The target is a nucleotidyltransferase from Aquificaceae: MKGLKGSKKVETLEDVKVILKELKPRLEKEYNVKEIGIFDSRIRKKQIKRGTIDILVEFYKPPTFFEFIRLENYLSETIGKKVNLISKEALESQEVPQEIAYV

The starting nanobody, numbered sequentially along its chain, is: QVQLVESGGGLVQAGGSLRLSCAASGRTSSILAMGWFRQAPGKEREIVGAIRWRNGRTYYADSVRGRVTISRDYAQNTVYLQMNSLKPEDTAVYYCAALVRISSSGPGPLGVETYWGQGTQVTVSS

Folding the sequences together gives this model.
């Protein structure tokens, strides 16, 4: 049990950006992450209040499915919110325009 | 903390079908995904396909796409691999695997481990 009062509370998109920026070197080395960002549109900011965060990722080399789920869990644990990880390949197959705040 | 028991392997003619099962027991609430891997003689173990446990989303390797179906019985903690149109090159030992959340502490990068079954032989005769 962590017992840490408020130390991991993530309430804003900026809180998530700070965490992702700090993690990026590790994500690049251990997970082959090329780019990572959150959907930073005015439409999306309410998602953090509900404890779910949509994160876009691009890889230098495509991960296996298990590796992808492992990364998603790592981000969820580190951010303290449920993460819905989306690969850039999956996003490009969709017709919805998105604004992304890269870190 | 998770035990996996495979069944359903055997000998089948090319063009035939086979269904593998894998039952998970133990701390099954910590399962993030289950899947099937295979290892042919002299080759590295490779993924066949997998299923995300909480929502049933599936993934298939290109070498088997269109010929296999992964499904789950969420209540029984069992994953299935239905294989159709089998080819001699599908001959391998097939392993069930589970990606299991354990602890976020320690030197492990993610608090996640992969658990493996004992494997079941599938032989496809030409």
């Amino acid at each position: 049990m962590k017992g840490l009062k408020g130390s991991k509370k993530v309430e804003t998109l900026e809180d998530v950006k700070v965490i992702l920026k700090e993690l990026k070197p590790r994500l690049e080395k251990e997970y082959n992450v090329k780019e990572i960002g959150i959907f930073d549109s005015r439409i999306r900011k309410k998602q953090i209040k509900r404890g779910t965060i949509d994160i876009l990722v691009e890889f230098y080399k495509p991960p296996t499915f298990f590796e992808f789920i492992r990364l998603e869990n790592y981000l969820s644990e580190t951010i303290g919110k449920k993460v819905n990880l989306i690969s850039k390949e999956a996003l490009e197959s969709q017709e919805v325009p998105q604004e992304i705040a890269y870190v | 903390q998770v035990q996996l028991v495979e069944s359903g392997g055997g000998l089948v003619q090319a063009g035939g079908s086979l269904r593998l099962s894998c039952a998970a027991s133990g701390r099954t609430s910590s399962i993030l995904a289950m899947g099937w891997f295979r290892q042919a003689p002299g080759k590295e173990r490779e993924i066949v396909g997998a299923i995300r446990w909480r929502n049933g989303r599936t993934y298939y390797a290109d070498s088997v796409r269109g010929r296999v179906t992964i499904s789950r019985d969420y209540a029984q903690n069992t994953v299935y691999l239905q294989m159709n149109s089998l080819k001699p090159e599908d001959t391998a030992v097939y392993y069930c695997a589970a990606l299991v959340r354990i602890s976020s502490s320690g030197p492990g990068p993610l608090g996640v481990e992969t658990y493996w079954g004992q494997g079941t032989q599938v032989t496809v005769s030409s």

All structures and outcomes here are predicted by computer, and none has been measured.

## Mutant 1

L32->E puts a charge in CDR1, where the leucine packs against target I69 and N73. Computed binding goes down, and no reliable pose emerges. A carboxylate is probably a poor neighbor for the greasy I69.

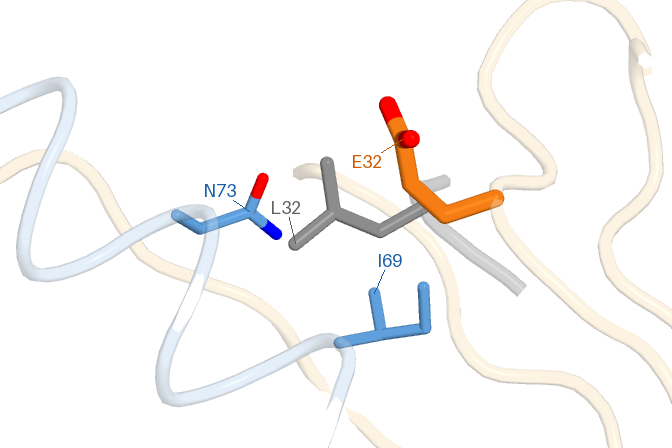
L32->E beside target I69 and N73, with the old side chain gray, the new one orange and target residues blue. These views use one predicted model apiece and draw its polar contacts as dashes; only those that persist from model to model count as bonds in the text.

## Mutant 2

R101->K alters a CDR3 arginine that lies against target E77 and forms a salt bridge with it. Computed binding holds about level. Lysine keeps the bridge, suggesting that the charge matters most. The running best retains arginine.

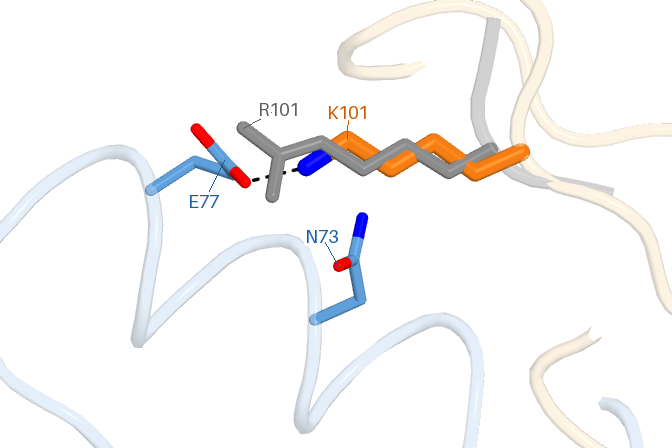
R101->K with target N73 and E77.

## Mutant 3

L32->I/R101->I/G106->N changes the binder's contacts with target I69, N73 and E77, plus a CDR3 glycine with no steady partner. Computed binding goes down, leaving the pose uncertain. Isoleucine cannot form the E77 salt bridge, but no single mutation can be blamed here.

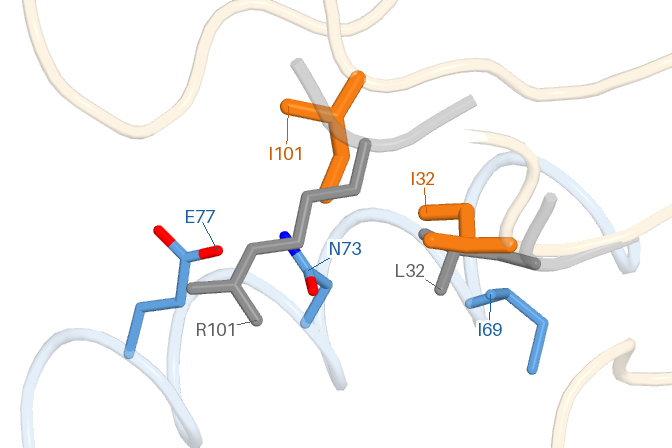
L32->I/R101->I with target I69, N73 and E77.

## Mutant 4

L32->I/A50->S/L99->Y combines the same CDR1 mutation with changes to A50 in CDR2, which rests on target F65, and L99 in CDR3, which contacts target F66, I69 and R70. Computed binding goes down sharply, with no dependable pose. Altering three nonpolar contacts together may spoil a close fit.

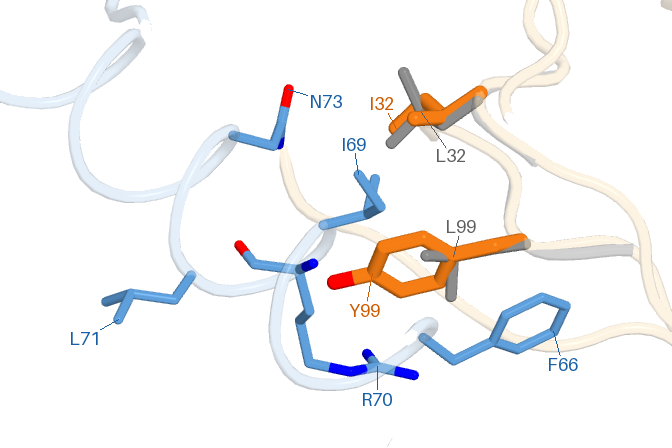
L32->I/L99->Y overlaid on the earlier pose, near target F66, I69, R70 and N73.

## Mutant 5

Y59->L replaces a CDR2 ring that packs against target F65. Computed binding goes down, and the binder has no clear placement. A short, branched leucine may cover the phenylalanine less well.

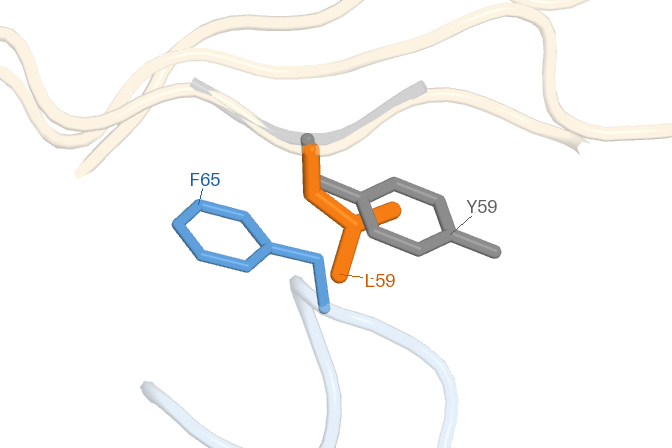
Y59->L overlaid on the earlier pose, beside target F65.

## Mutant 6

Y59->M/V112->Y changes that ring again, along with a CDR3 valine that touches target R70 and hydrogen-bonds to it through the backbone. Computed binding goes up, making this the running best.

The flexible M59 still meets F65, while Y112 lies against R70 and hydrogen-bonds to target N73. That added bond is a plausible source of the gain, though this mutant cannot separate the two mutations.

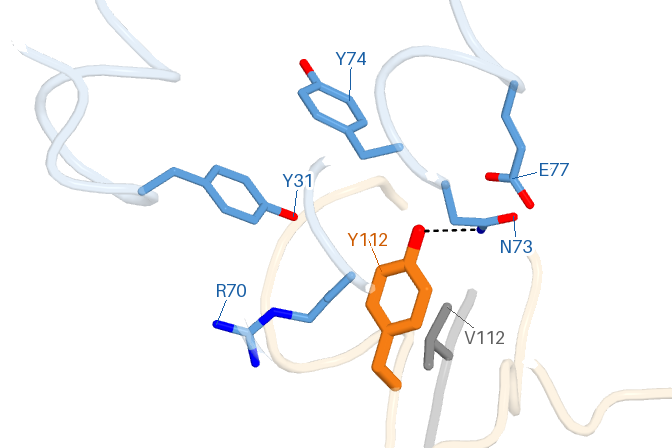
V112->Y among target Y31, R70, N73, Y74 and E77.

## Mutant 7

L99->I moves a branch in the side chain that touches target F66, I69 and R70. Computed binding goes down steeply, and no trustworthy pose remains. The two residues are equally large and similarly hydrophobic, so shape probably matters here.

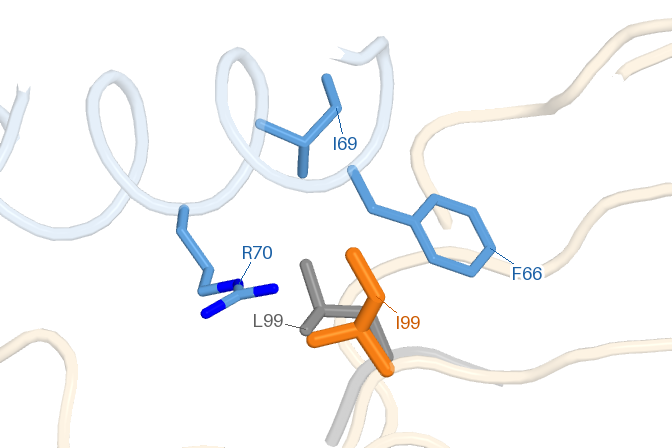
L99->I with target F66, I69 and R70.

## Mutant 8

L32->F/R101->V enlarges the leucine, now resting on target N73, and removes the charge paired with target E77. The result is a large drop in computed binding, without a settled pose. Crowding, the missing salt bridge or both could be responsible.

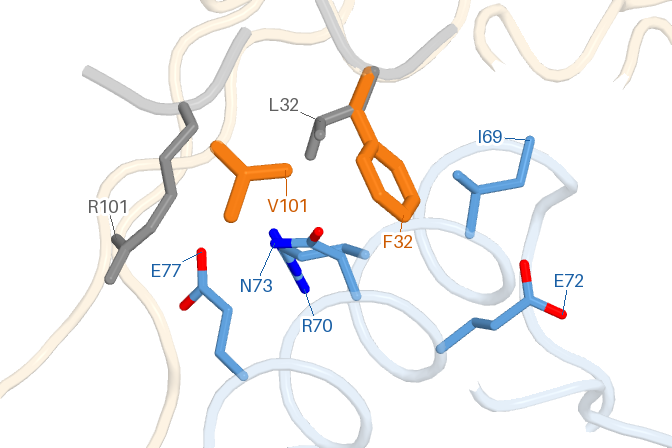
L32->F/R101->V overlaid on the earlier pose, near target I69, N73 and E77.

## Mutant 9

P107->R/P109->L/T114->I changes three CDR3 residues. P107 grazes target Y74, P109 brushes target E30 and R70, and T114 packs against target F66. Computed binding is essentially unchanged, so none is kept.

R107 only skims target R26, and I114 stays on F66. L109 contacts target E30, Y31 and R70 and adds a backbone hydrogen bond to E30, showing that extra contacts need not improve a prediction.

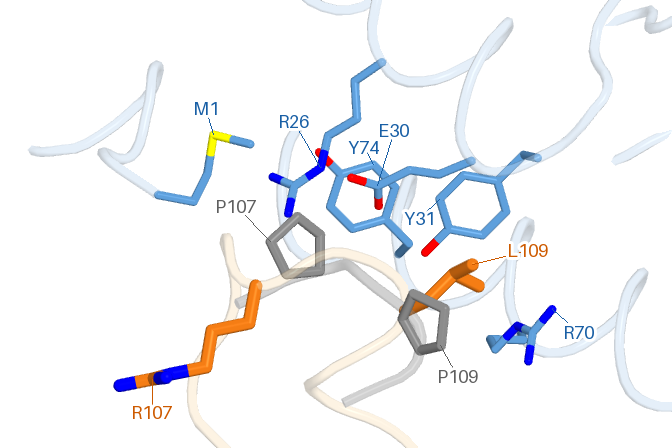
P107->R/P109->L near target R26, E30, Y31, R70 and Y74.

## Mutant 10

M34->W/A50->V enlarges a CDR1 methionine that just reaches target F66 and the alanine now against target F65 and F66. Computed binding goes down.

W34 still makes only glancing contact, while V50 also reaches target I69. These contacts do not explain the loss, although M34 usually points into a nanobody's core, where tryptophan might not fit.

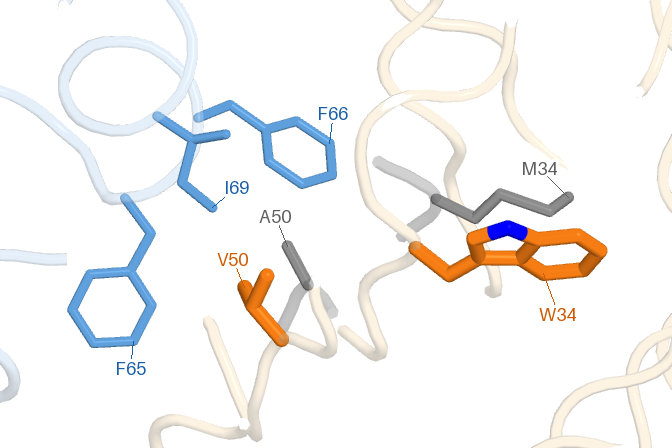
M34->W/A50->V with target F65, F66 and I69.

## Mutant 11

G106->N, this time alone, gives a side chain to the CDR3 glycine that lacks a steady contact. Computed binding goes up, and N106 joins the running best.

The asparagine has no steady partner either, but binder P109 now packs against target R70. The effect may be indirect, with a less flexible residue helping to position the loop.

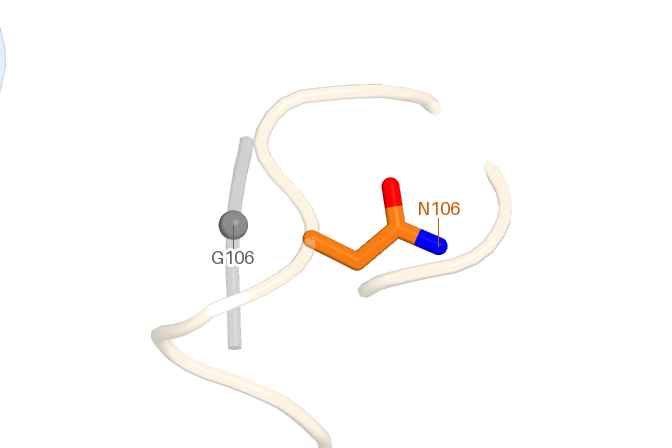
G106->N, with no target residue close enough to draw.

## Mutant 12

Y112->V restores valine in place of the tyrosine that contacts target R70 and hydrogen-bonds to target N73. Computed binding goes down a long way.

Valine keeps the R70 contact and regains its backbone bond there, but the N73 bond disappears. Binder P107 also loses target R26, Y31 and Y74, so the tyrosine seems to support the surrounding loop.

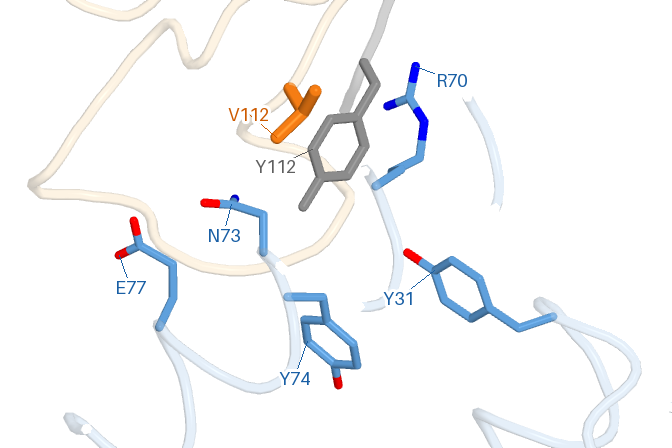
Y112->V among target Y31, R70, N73, Y74 and E77.

## Mutant 13

R52->S/W53->L/M59->Y reworks CDR2. R52 packs against target I69 and E72 and forms a salt bridge with E72, W53 has no steady contact, and M59 touches target F65. Computed binding goes up, and all three mutations are carried forward.

S52 keeps I69, L53 has no steady partner, and Y59 covers F65. Binder R54 now lies against target E72 and N73 and hydrogen-bonds to target S76, while binder P107 leaves target R26. The small serine may make room for R54, though its contribution is not isolated.

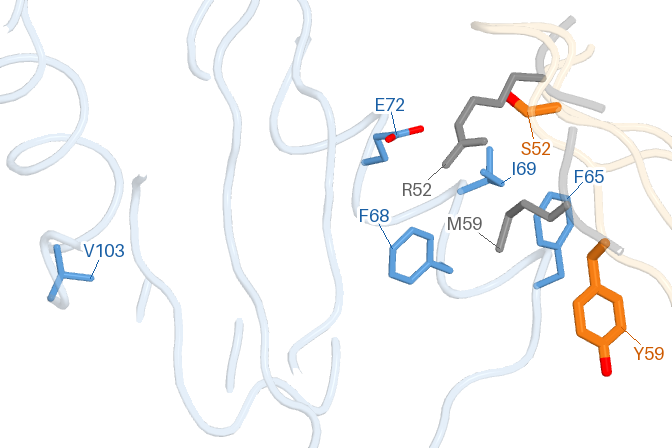
R52->S/M59->Y near target F65, F68, I69 and E72.

## Mutant 14

L32->F/G35->D/L99->T changes the leucine on target N73, a glycine grazing target F66, and the leucine on target F66, I69 and R70. Computed binding goes down heavily, and the pose becomes unreliable. Placing an acid and a small polar residue near F66 is one possible cause, and the bulkier F32 is another.

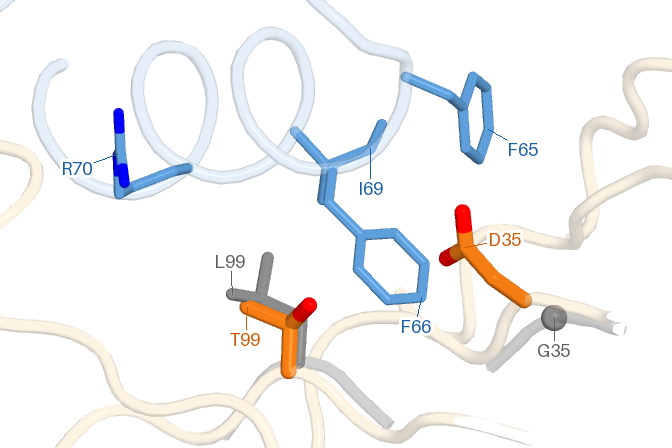
G35->D/L99->T overlaid on the earlier pose, near target F65, F66, I69 and R70.

## Mutant 15

L99->E offers an acid where leucine meets target F66, I69 and R70. Computed binding goes down.

E99 keeps F66 and forms a salt bridge with R70, but it loses I69, and binder P109 comes off R70. The charge pair apparently cannot replace leucine's close nonpolar fit.

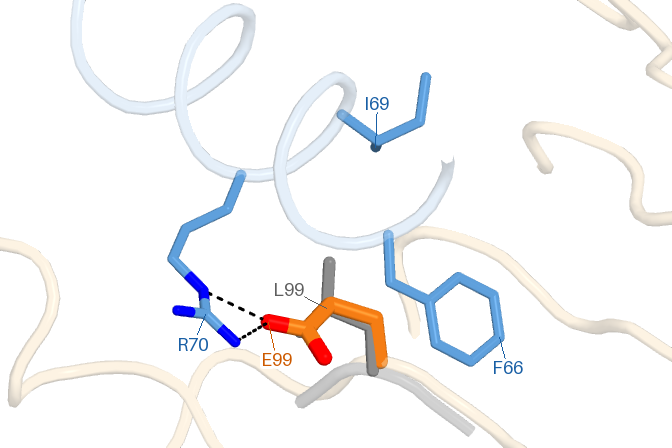
L99->E with target F66, I69 and R70.

## Mutant 16

L99->E/S104->F pairs that mutation with a change to a CDR3 serine that has no steady contact. Against the running best, computed binding goes down.

E99 behaves as before, and binder P109 again loses target R70. F104 finds no lasting partner, so it probably offers little compensation.

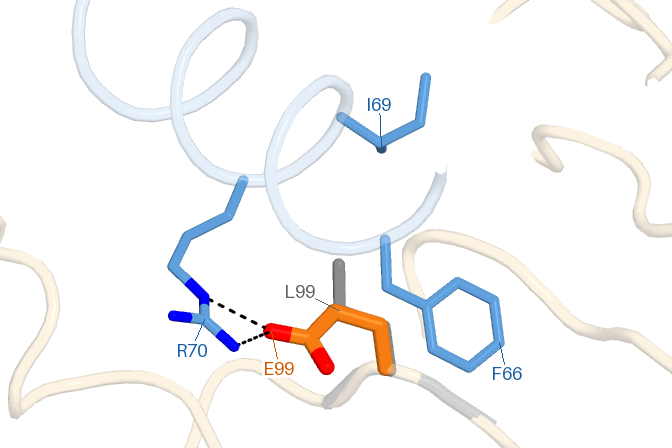
L99->E in this double mutant, with target F66, I69 and R70.

## Mutant 17

Y112->V is tested alongside the reworked CDR2, with the tyrosine now packing against target R70 and N73 and hydrogen-bonding to N73. Computed binding goes down.

Valine touches only R70. Binder P107 loses its backbone bond to target Y31 and binder P109 leaves R70, again suggesting that tyrosine holds CDR3 in place.

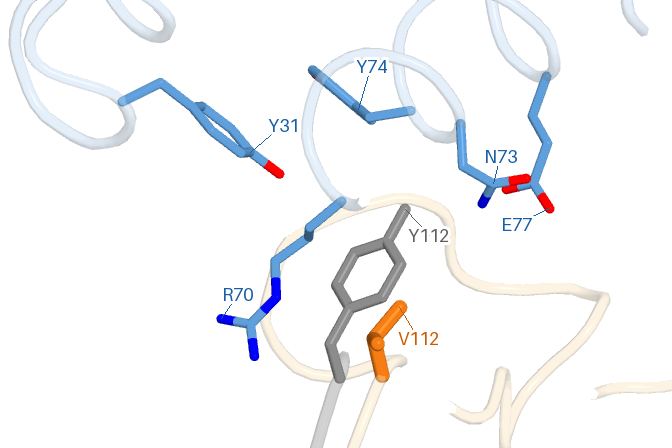
Y112->V with target Y31, R70, N73, Y74 and E77.

## Mutant 18

S52->W puts a large ring where serine touches target I69. Down goes computed binding, by a wide margin.

W52 keeps I69 and hydrogen-bonds to target E72, and binder I47 reaches target F65. However, binder R54 no longer packs against target E72 and N73, and binder R57 comes off F65. The rigid ring probably displaces its neighbors.

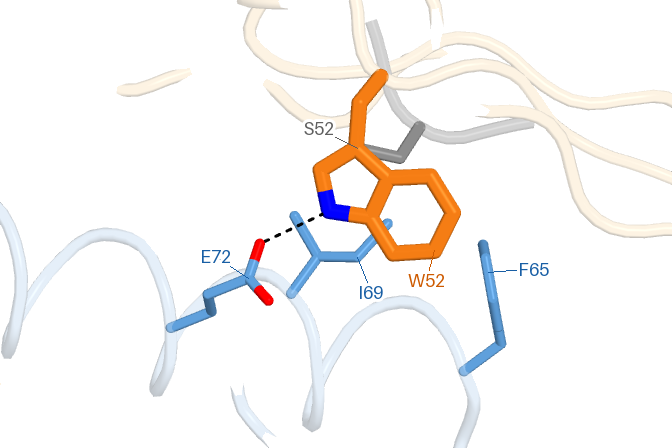
S52->W with target F65, I69 and E72.

## Mutant 19

R101->I, now alone, removes the arginine paired with target E77. Computed binding goes down sharply.

Isoleucine merely grazes target N73, binder A33 loses target I69, and binder Y112 stops packing against N73. Since lysine was tolerated, a long, positive side chain is probably what this position needs.

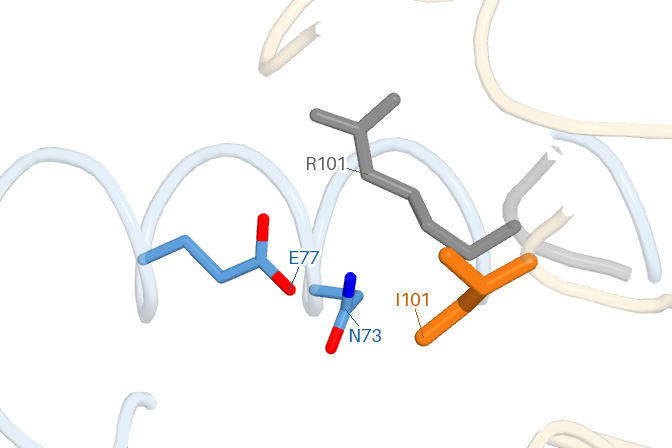
R101->I with target N73 and E77.

## The final design

The overall best is mutant 13, which differs from the start by R52->S/W53->L/G106->N/V112->Y. Its computed binding is far better than the starting design's, with moderate confidence in the predicted interface.

Its sequence is: QVQLVESGGGLVQAGGSLRLSCAASGRTSSILAMGWFRQAPGKEREIVGAISLRNGRTYYADSVRGRVTISRDYAQNTVYLQMNSLKPEDTAVYYCAALVRISSSNPGPLGYETYWGQGTQVTVSS

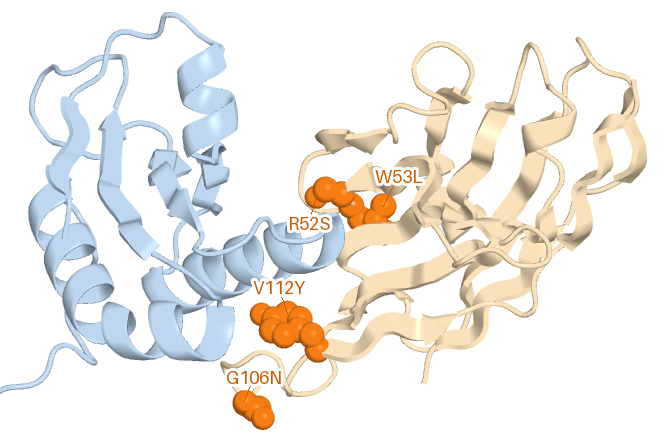
The final complex, with the target pale blue, the binder pale orange and side chains that differ from the start as orange spheres.

## What this target wants

The predictions favor close, mostly nonpolar cover for target F65, F66 and I69. Binder A50 and Y59 meet F65, while A33, F37, A97, L99 and T114 surround F66. Leucine is favored at 99, where even isoleucine does poorly. Every mutant replacing binder L32 also loses ground, though only glutamate is tested alone.

Around this patch, the predictions favor positive and hydrogen-bonding partners. Binder position 101 suits arginine or lysine for target E77. Binder R54 and R57 form salt bridges with target E72 in the final model, with a small serine nearby at 52. Tyrosine at binder 112 links target R70 and N73, and asparagine at 106 seems to help indirectly.

The predictions argue against acids at binder positions 32 and 99, tryptophan at 52, leucine at 59, valine at 112 and losing the charge at 101. They also discourage gaining one contact at the cost of those its neighbors make.